User: The target is a bacterial acyltransferase.

Target sequence: MKTVLKQLKLAYYTILAKIFYPECPWIITWNPLGIQGYIFWQKIININDARHIAWPVHFTSRIGGDITVGCMTSPGYAPSTYINGLNGVDFGDNVWMGPGIKIISANHDLENYERHLSAPRMKIGNNVWLGANVILLPGVTIGHDTVVGAGAVVTKSLPANVIAVGNPAKIIKQR

Starting minibinder: MPGMTPIQILSYLHTLQIERMERVLREKSHLLSEEERERYKDAYKRNKERWEDIQELLKEEEAQ

Backbone model:
């Protein structure tokens, strides 16, 4: 009895998710109980001009600019995400991101705040884990399978297969 | 998270993610295409390997 009811509820939310996120094939792997709120704020209300984004973005998150994502990667799904993609940010597959992350691809020109400084595209590799409140600065590249601990400030690119923590982020384990 | 080290936080969050992925594979794998399912299984395997490395770090931290 309870298993049947659970299956019906799962099917209903799966249908809703597919209707509102038709360009996000992995949407069904997310927790369906919260998807109604994402649909309302993002797709119906278009809060923060996020309707055009193919994956769920939390209403507290601001993402914009030139952003590409791989499979199973949804920047801005976690609350309070800020992504400035002015110089480009490329995410690989299976990138997990905690709440409060700031990814800053460009700083403003201090002599003319209407412009931004040039920097290389930011690249975040496959299977990267960014903990809560991580800050990535312009031009940073994160290698595949790297873990960045909560609260870290990444000022320099990190190689693949490391665990880094702190401000500034320092490698504490090479895998 | 007050009172937790960075390694303890990583361990807790990775455990939750592993449990979520196992639930998806158990309950929703029939909703995925063959290609999507294989990519998800690969992601799960990579996350599980990382979880194991974090458990080793946690043991080292607790031994101090």
């Amino acid at each position: 009895m309870k298993t049947v009811l659970k299956q019906l509820k799962l099917a209903y939310y799966t249908i809703l998710a597919k209707i509102f996120y038709p360009e996000c094939p992995w949407i069904i792997t997310w927790n369906p109980l919260g998807i109604q709120g994402y649909i309302f704020w993002q797709k119906i209300i278009n809060i923060n001009d996020a309707r055009h984004i193919a994956w769920p973005v939390h209403f507290t998150s601001r993402i914009g600019g030139d952003i590409t994502v791989g499979c199973m990667t949804s920047p801005g799904y976690a609350p309070s995400t800020y992504i400035n993609g002015l110089n480009g940010v490329d995410f690989g597959d299976n990138v997990w991101m905690g709440p409060g992350i700031k990814i800053i691809s460009a700083n403003h020109d201090l002599e003319n705040y209407e412009r931004h400084l040039s920097a290389p595209r930011m690249k975040i590799g496959n299977n990267v884990w960014l903990g809560a409140n991580v800050i990535l600065l312009p031009g940073v590249t994160i290698g595949h399978d790297t873990v960045v601990g909560a609260g870290a400030v990444v000022t320099k690119s990190l190689p693949a297969n490391v665990i880094a923590v702190g401000n500034p982020a320092k490698i504490i384990k090479q895998r | 998270m007050p009172g937790m080290t960075p390694i303890q936080i990583l361990s807790y969050l990775h455990t939750l993610q592993i449990e979520r992925m196992e639930r998806v594979l158990r309950e929703k794998s029939h909703l995925l295409s063959e290609e999507e399912r294989e990519r998800y299984k690969d992601a799960y395997k990579r996350n599980k390997e990382r979880w194991e490395d974090i458990q080793e770090l946690l043991k080292e931290e607790e031994a101090q």

Every structure and outcome here is a prediction, and none rests on a binding measurement.

What does the first step, swapping R23W and R46T in the binder, do?

Advisor: The pair is predicted to impair binding, so the starting design remains the incumbent. In helix 1, W23 reaches target L10 and P32, where arginine had no steady partner. In helix 2, T46 still touches target N127 but loses the salt bridge to D145. That loss may outweigh the new packing, though the swaps are not tested separately.

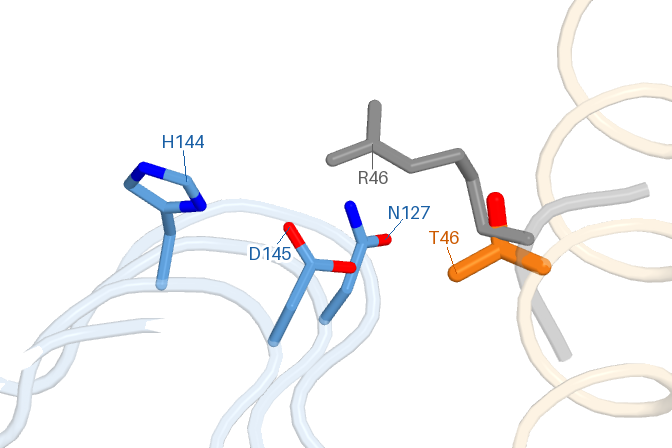
R46T near target N127, H144 and D145, with the old side chain gray, the new one orange and target residues blue. Each close-up shows one of several predicted models, with close polar atoms joined by dashes; some don't hold up in repeat predictions, and the text doesn't count them.

User: What about L31T with R39F?

Advisor: This design is far inferior by the score and has no reliable placement on the target. In the incumbent, L31 of helix 1 rests on target I28, and R39 of helix 2 on target C71. Threonine offers less nonpolar surface, while phenylalanine replaces a flexible, charged chain with a rigid ring. Either could be responsible.

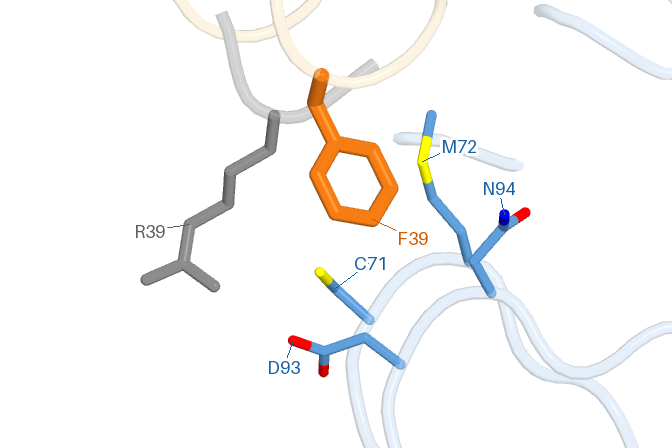
R39F beside target C71, M72, D93 and N94.

User: And E36S alone?

Advisor: It is predicted to be neutral and is not kept. E36 in helix 2 only grazes target P25, whereas serine sits against W26. Binder L10 and L57 also pick up target G149 and I163, to no clear benefit. The glutamate seems dispensable.

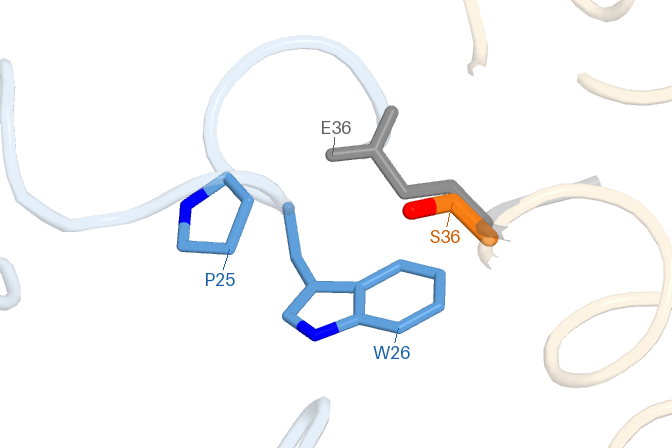
E36S next to target P25 and W26.

User: How do R39N and N47D fare?

Advisor: Together they are predicted to bind much worse, and no dependable complex emerges. Asparagine at 39 may be too short to cover target C71. N47, also in helix 2, hydrogen-bonds to target N94, and aspartate cannot donate a hydrogen bond as the amide can. Both swaps also make this helix more negative.

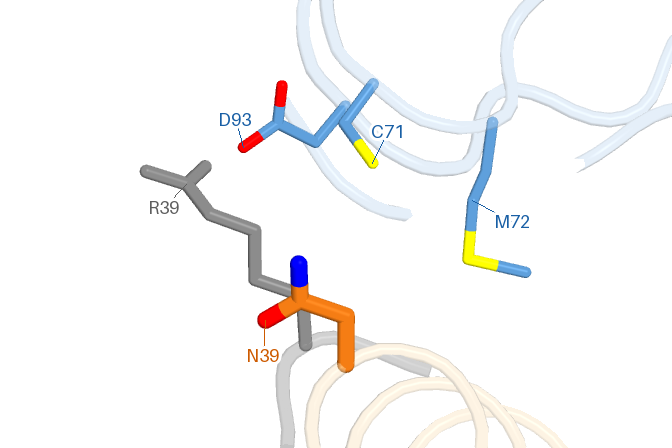
R39N near target C71, M72 and D93.

User: What happens with P6L?

Advisor: This swap is predicted to improve binding and enters the incumbent. Proline, early in helix 1, hardly reaches target V165, while leucine packs against it, plausibly burying more nonpolar surface. Elsewhere, binder L32 gains target T29, and binder K28 loses its hydrogen bond to the backbone of target W30.

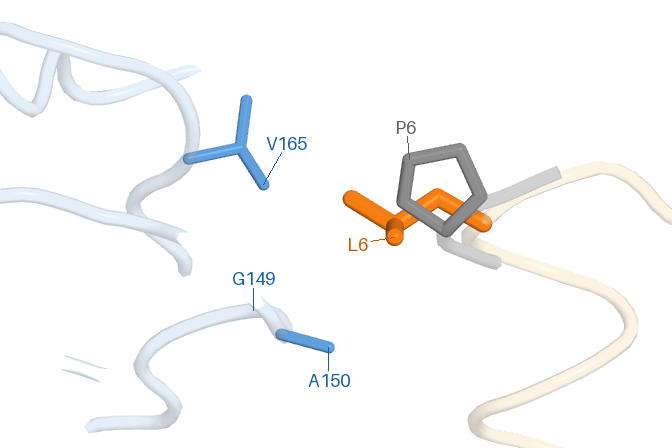
P6L with target G149, A150 and V165.

User: From there, L6H and R20K?

Advisor: The score is essentially unchanged, so L6 and R20 stay. Histidine still lies against target V165, suggesting that this contact does not strictly need leucine. K20 in helix 1 brushes target T29 and W30, where arginine had no lasting contact, and binder K28 recovers its bond to W30.

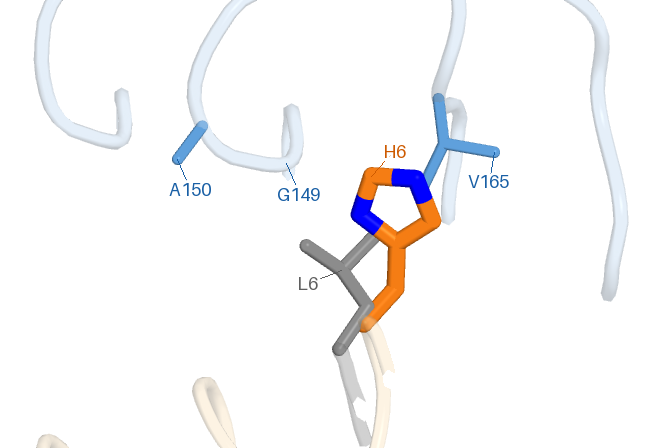
L6H alongside target G149, A150 and V165.

User: What do H14L and R39V do?

Advisor: They are predicted to be deleterious and are dropped. Leucine in helix 1 keeps the histidine's contact with target W129. R39 lies against target W26 and C71 in the incumbent, but the shorter valine only skims C71 and M72. Binder Q17, Y40 and A43 lose packing on target W129, T29 and M72, respectively, so both helices appear less well seated.

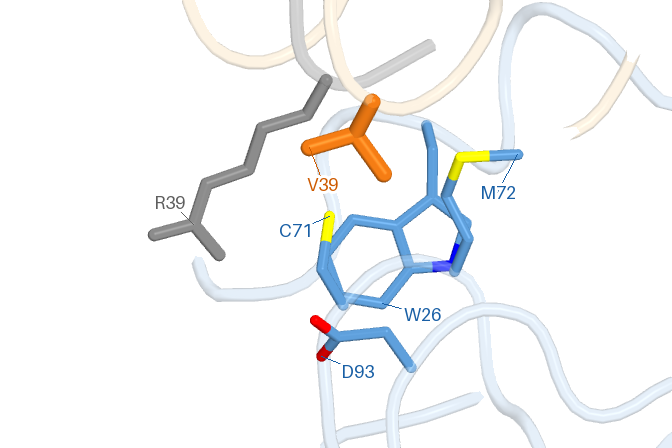
R39V among target W26, C71, M72 and D93.

User: How about L10Q with A43L?

Advisor: Predicted binding is far worse, with no trustworthy pose. Binder L10 in helix 1 normally packs on target V147, a nonpolar partner less suited to glutamine. A43 in helix 2 fits against target M72 and N94, where leucine may lack room. The pairing leaves both explanations open.

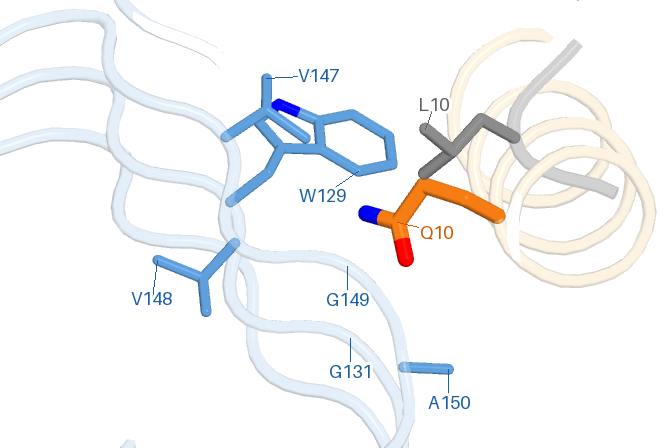
L10Q facing target W129, V147, G149 and A150.

User: And H14L with Y40I?

Advisor: By the score this is greatly inferior, and its binding mode is uncertain. H14 packs on target W129, and Y40 of helix 2 spans target T29 and M72, which isoleucine may be unable to do. H14L retained a pose when paired with R39V, so suspicion falls on Y40I, without proof.

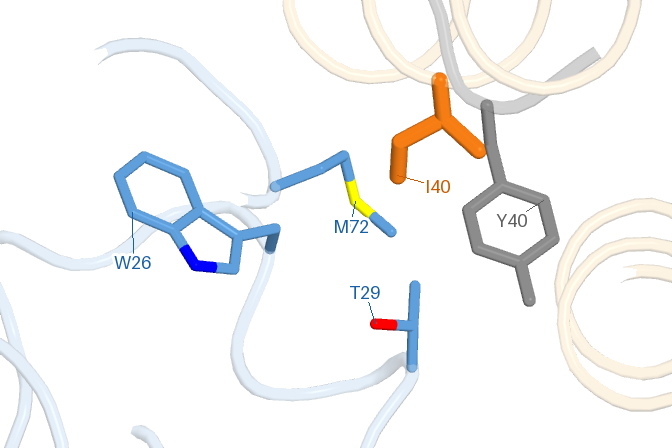
Y40I by target W26, T29 and M72.

User: What comes of R20M and R46G?

Advisor: They are predicted to impair binding severely, leaving no credible docked structure. R20 has no steady target partner to lose. Glycine at 46, however, removes the side chain that touches target N127 and pairs with D145, and it tends to destabilize helices. That makes R46G the likelier cause.

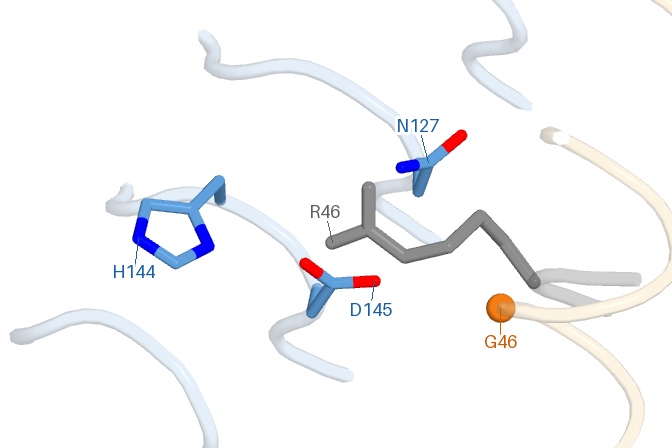
R46G near target N127, H144 and D145.

User: What about A43N and R50W?

Advisor: This pair is predicted to be strongly deleterious, and the binder's position cannot be trusted. R50 in helix 2 hydrogen-bonds to the backbone of target N127 and lies along W129, V147 and R175. A bulky indole would struggle to copy that arrangement. Asparagine at 43 might also crowd target M72 and N94.

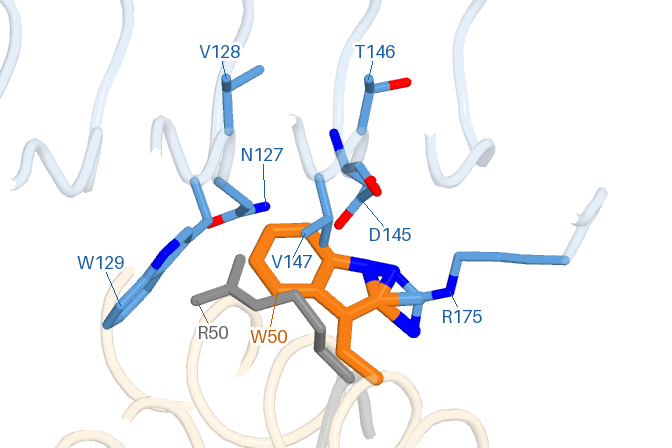
R50W amid target N127, W129, D145, V147 and R175.

User: And L31R by itself?

Advisor: The predicted effect is neutral, and leucine stays. Arginine keeps the packing on target L10 and I28, probably through the nonpolar stem of its side chain. Binder K28 loses its hydrogen bond to the backbone of target I28 at no evident net cost.

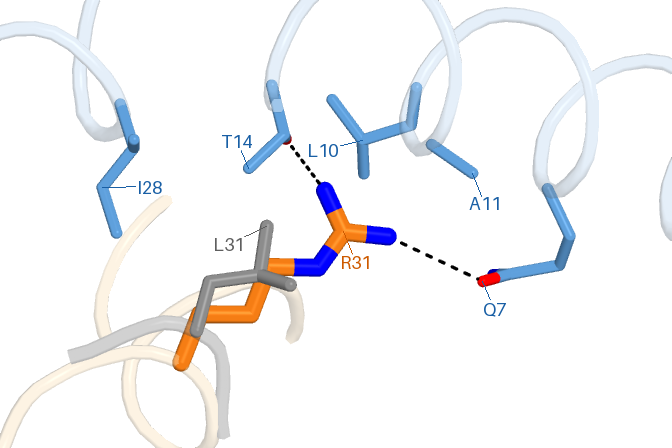
L31R next to target L10, T14 and I28.

User: How do L13E and R39K turn out?

Advisor: The design is superior by the score, and both swaps are carried forward. E13 in helix 1 packs on target W129, as leucine did. K39 keeps target C71 but gives up W26, while binder L6 gains target A150. These modest changes do not clearly explain the improvement, though lysine does preserve a long, positive side chain at 39.

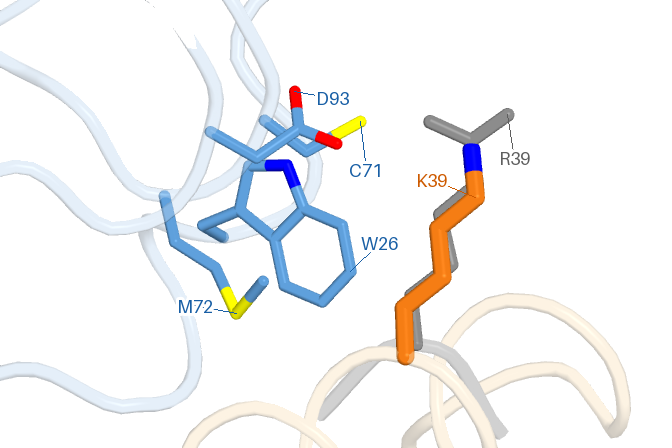
R39K with target W26, C71, M72 and D93.

User: What about I9R and H14Y?

Advisor: They are predicted to be beneficial, and both join the incumbent. R9 in helix 1 just reaches target A150, where isoleucine had no steady contact. Y14 stays on target W129, and its larger ring may cover the tryptophan better, though the credit cannot be divided. Binder L10, E36 and R50 gain packing on target W129, P25 and D145, respectively. Binder L6 loses target A150, and R50 loses its backbone bond to N127.

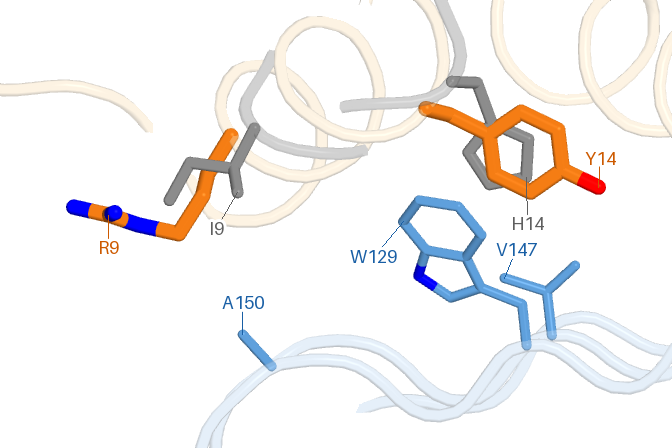
H14Y and I9R beside target W129, V147 and A150.

User: What do L32H and L57A do?

Advisor: The result is predicted to bind worse and is set aside. In the loop between the helices, position 32 shifts from target T29 to I28. L57 in helix 2 covers target I163, I172 and K173, whereas alanine scarcely reaches K173. That lost packing may be the main cost, despite a new salt bridge from binder E60 to K173.

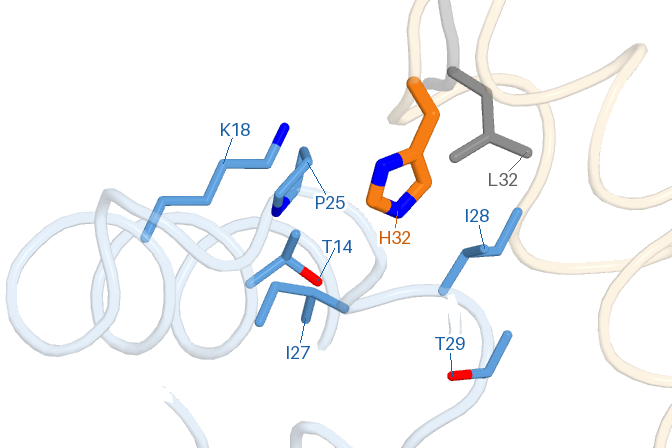
L32H near target K18, P25, I28 and T29.

User: And L6Y with L32K?

Advisor: A large drop in predicted binding leaves the incumbent in place. Y6 keeps target V165 and adds G166, but K32 leaves target T29 and sits near the positive K18. Binder L31 loses target L10 and I28, and binder K28 its bond to I28. The damage clusters around the loop, which points toward charge repulsion from L32K.

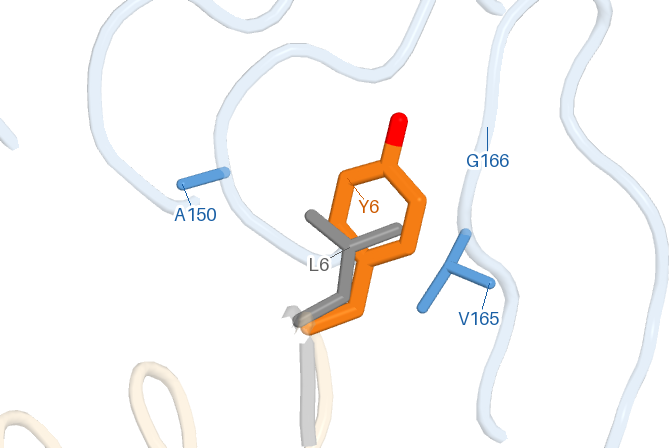
L6Y with target A150, V165 and G166.

User: How do E36M and L57Y fare?

Advisor: They are inferior by the score, so neither is kept. Methionine trades target P25 for W26 and C71. Tyrosine retains target I172 and K173 but misses I163, and binder D53 stops packing on K173. Leucine may fit this patch better, although M36 could share the blame.

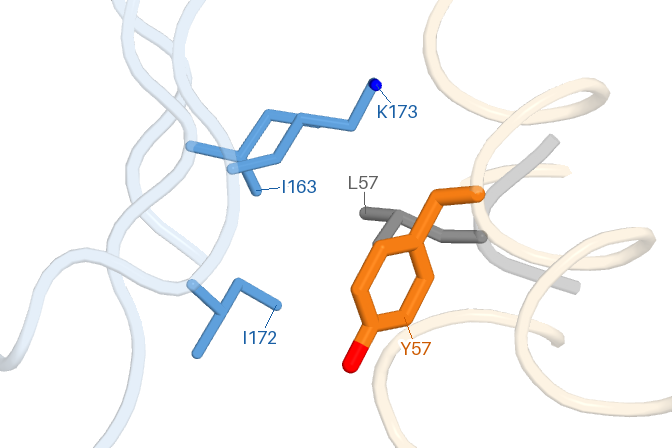
L57Y against target I163, I172 and K173.

User: Which design is best overall, and what does this target want?

Advisor: The best carries P6L, I9R, L13E, H14Y and R39K. It is predicted to bind far better than the start, with a confidently modelled interface.

Final sequence: MPGMTLIQRLSYEYTLQIERMERVLREKSHLLSEEEREKYKDAYKRNKERWEDIQELLKEEEAQ

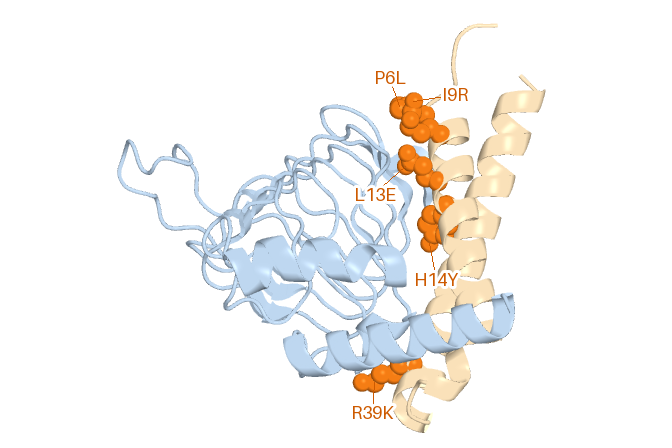
The final complex, with the target pale blue, the binder pale orange and side chains that differ from the start as orange spheres.

On helix 1, the predictions favor leucines at 6 and 10 against target V165 and V147, and a cluster of binder L10, E13, Y14 and Q17 around target W129, with Q17 also hydrogen-bonding to W96. Near the loop, they favor leucine or arginine at 31 against target L10 and I28, and leucine at 32 on target T29.

On helix 2, they favor a long, positive residue at 39 by target C71, tyrosine at 40 and a small alanine at 43 against M72, and asparagine at 47 bonding to N94. Binder R46 and R50 pair with target D145, binder D53 and E56 pair with target R175 and K173, and binder L57 covers target I163 and I172.

The predictions argue against positive charge at 32, larger residues at 43, a polar residue at 10, and replacing Y40, R46, R50 or L57. These warnings all come from paired swaps, so each is an inference about a position that was never changed alone.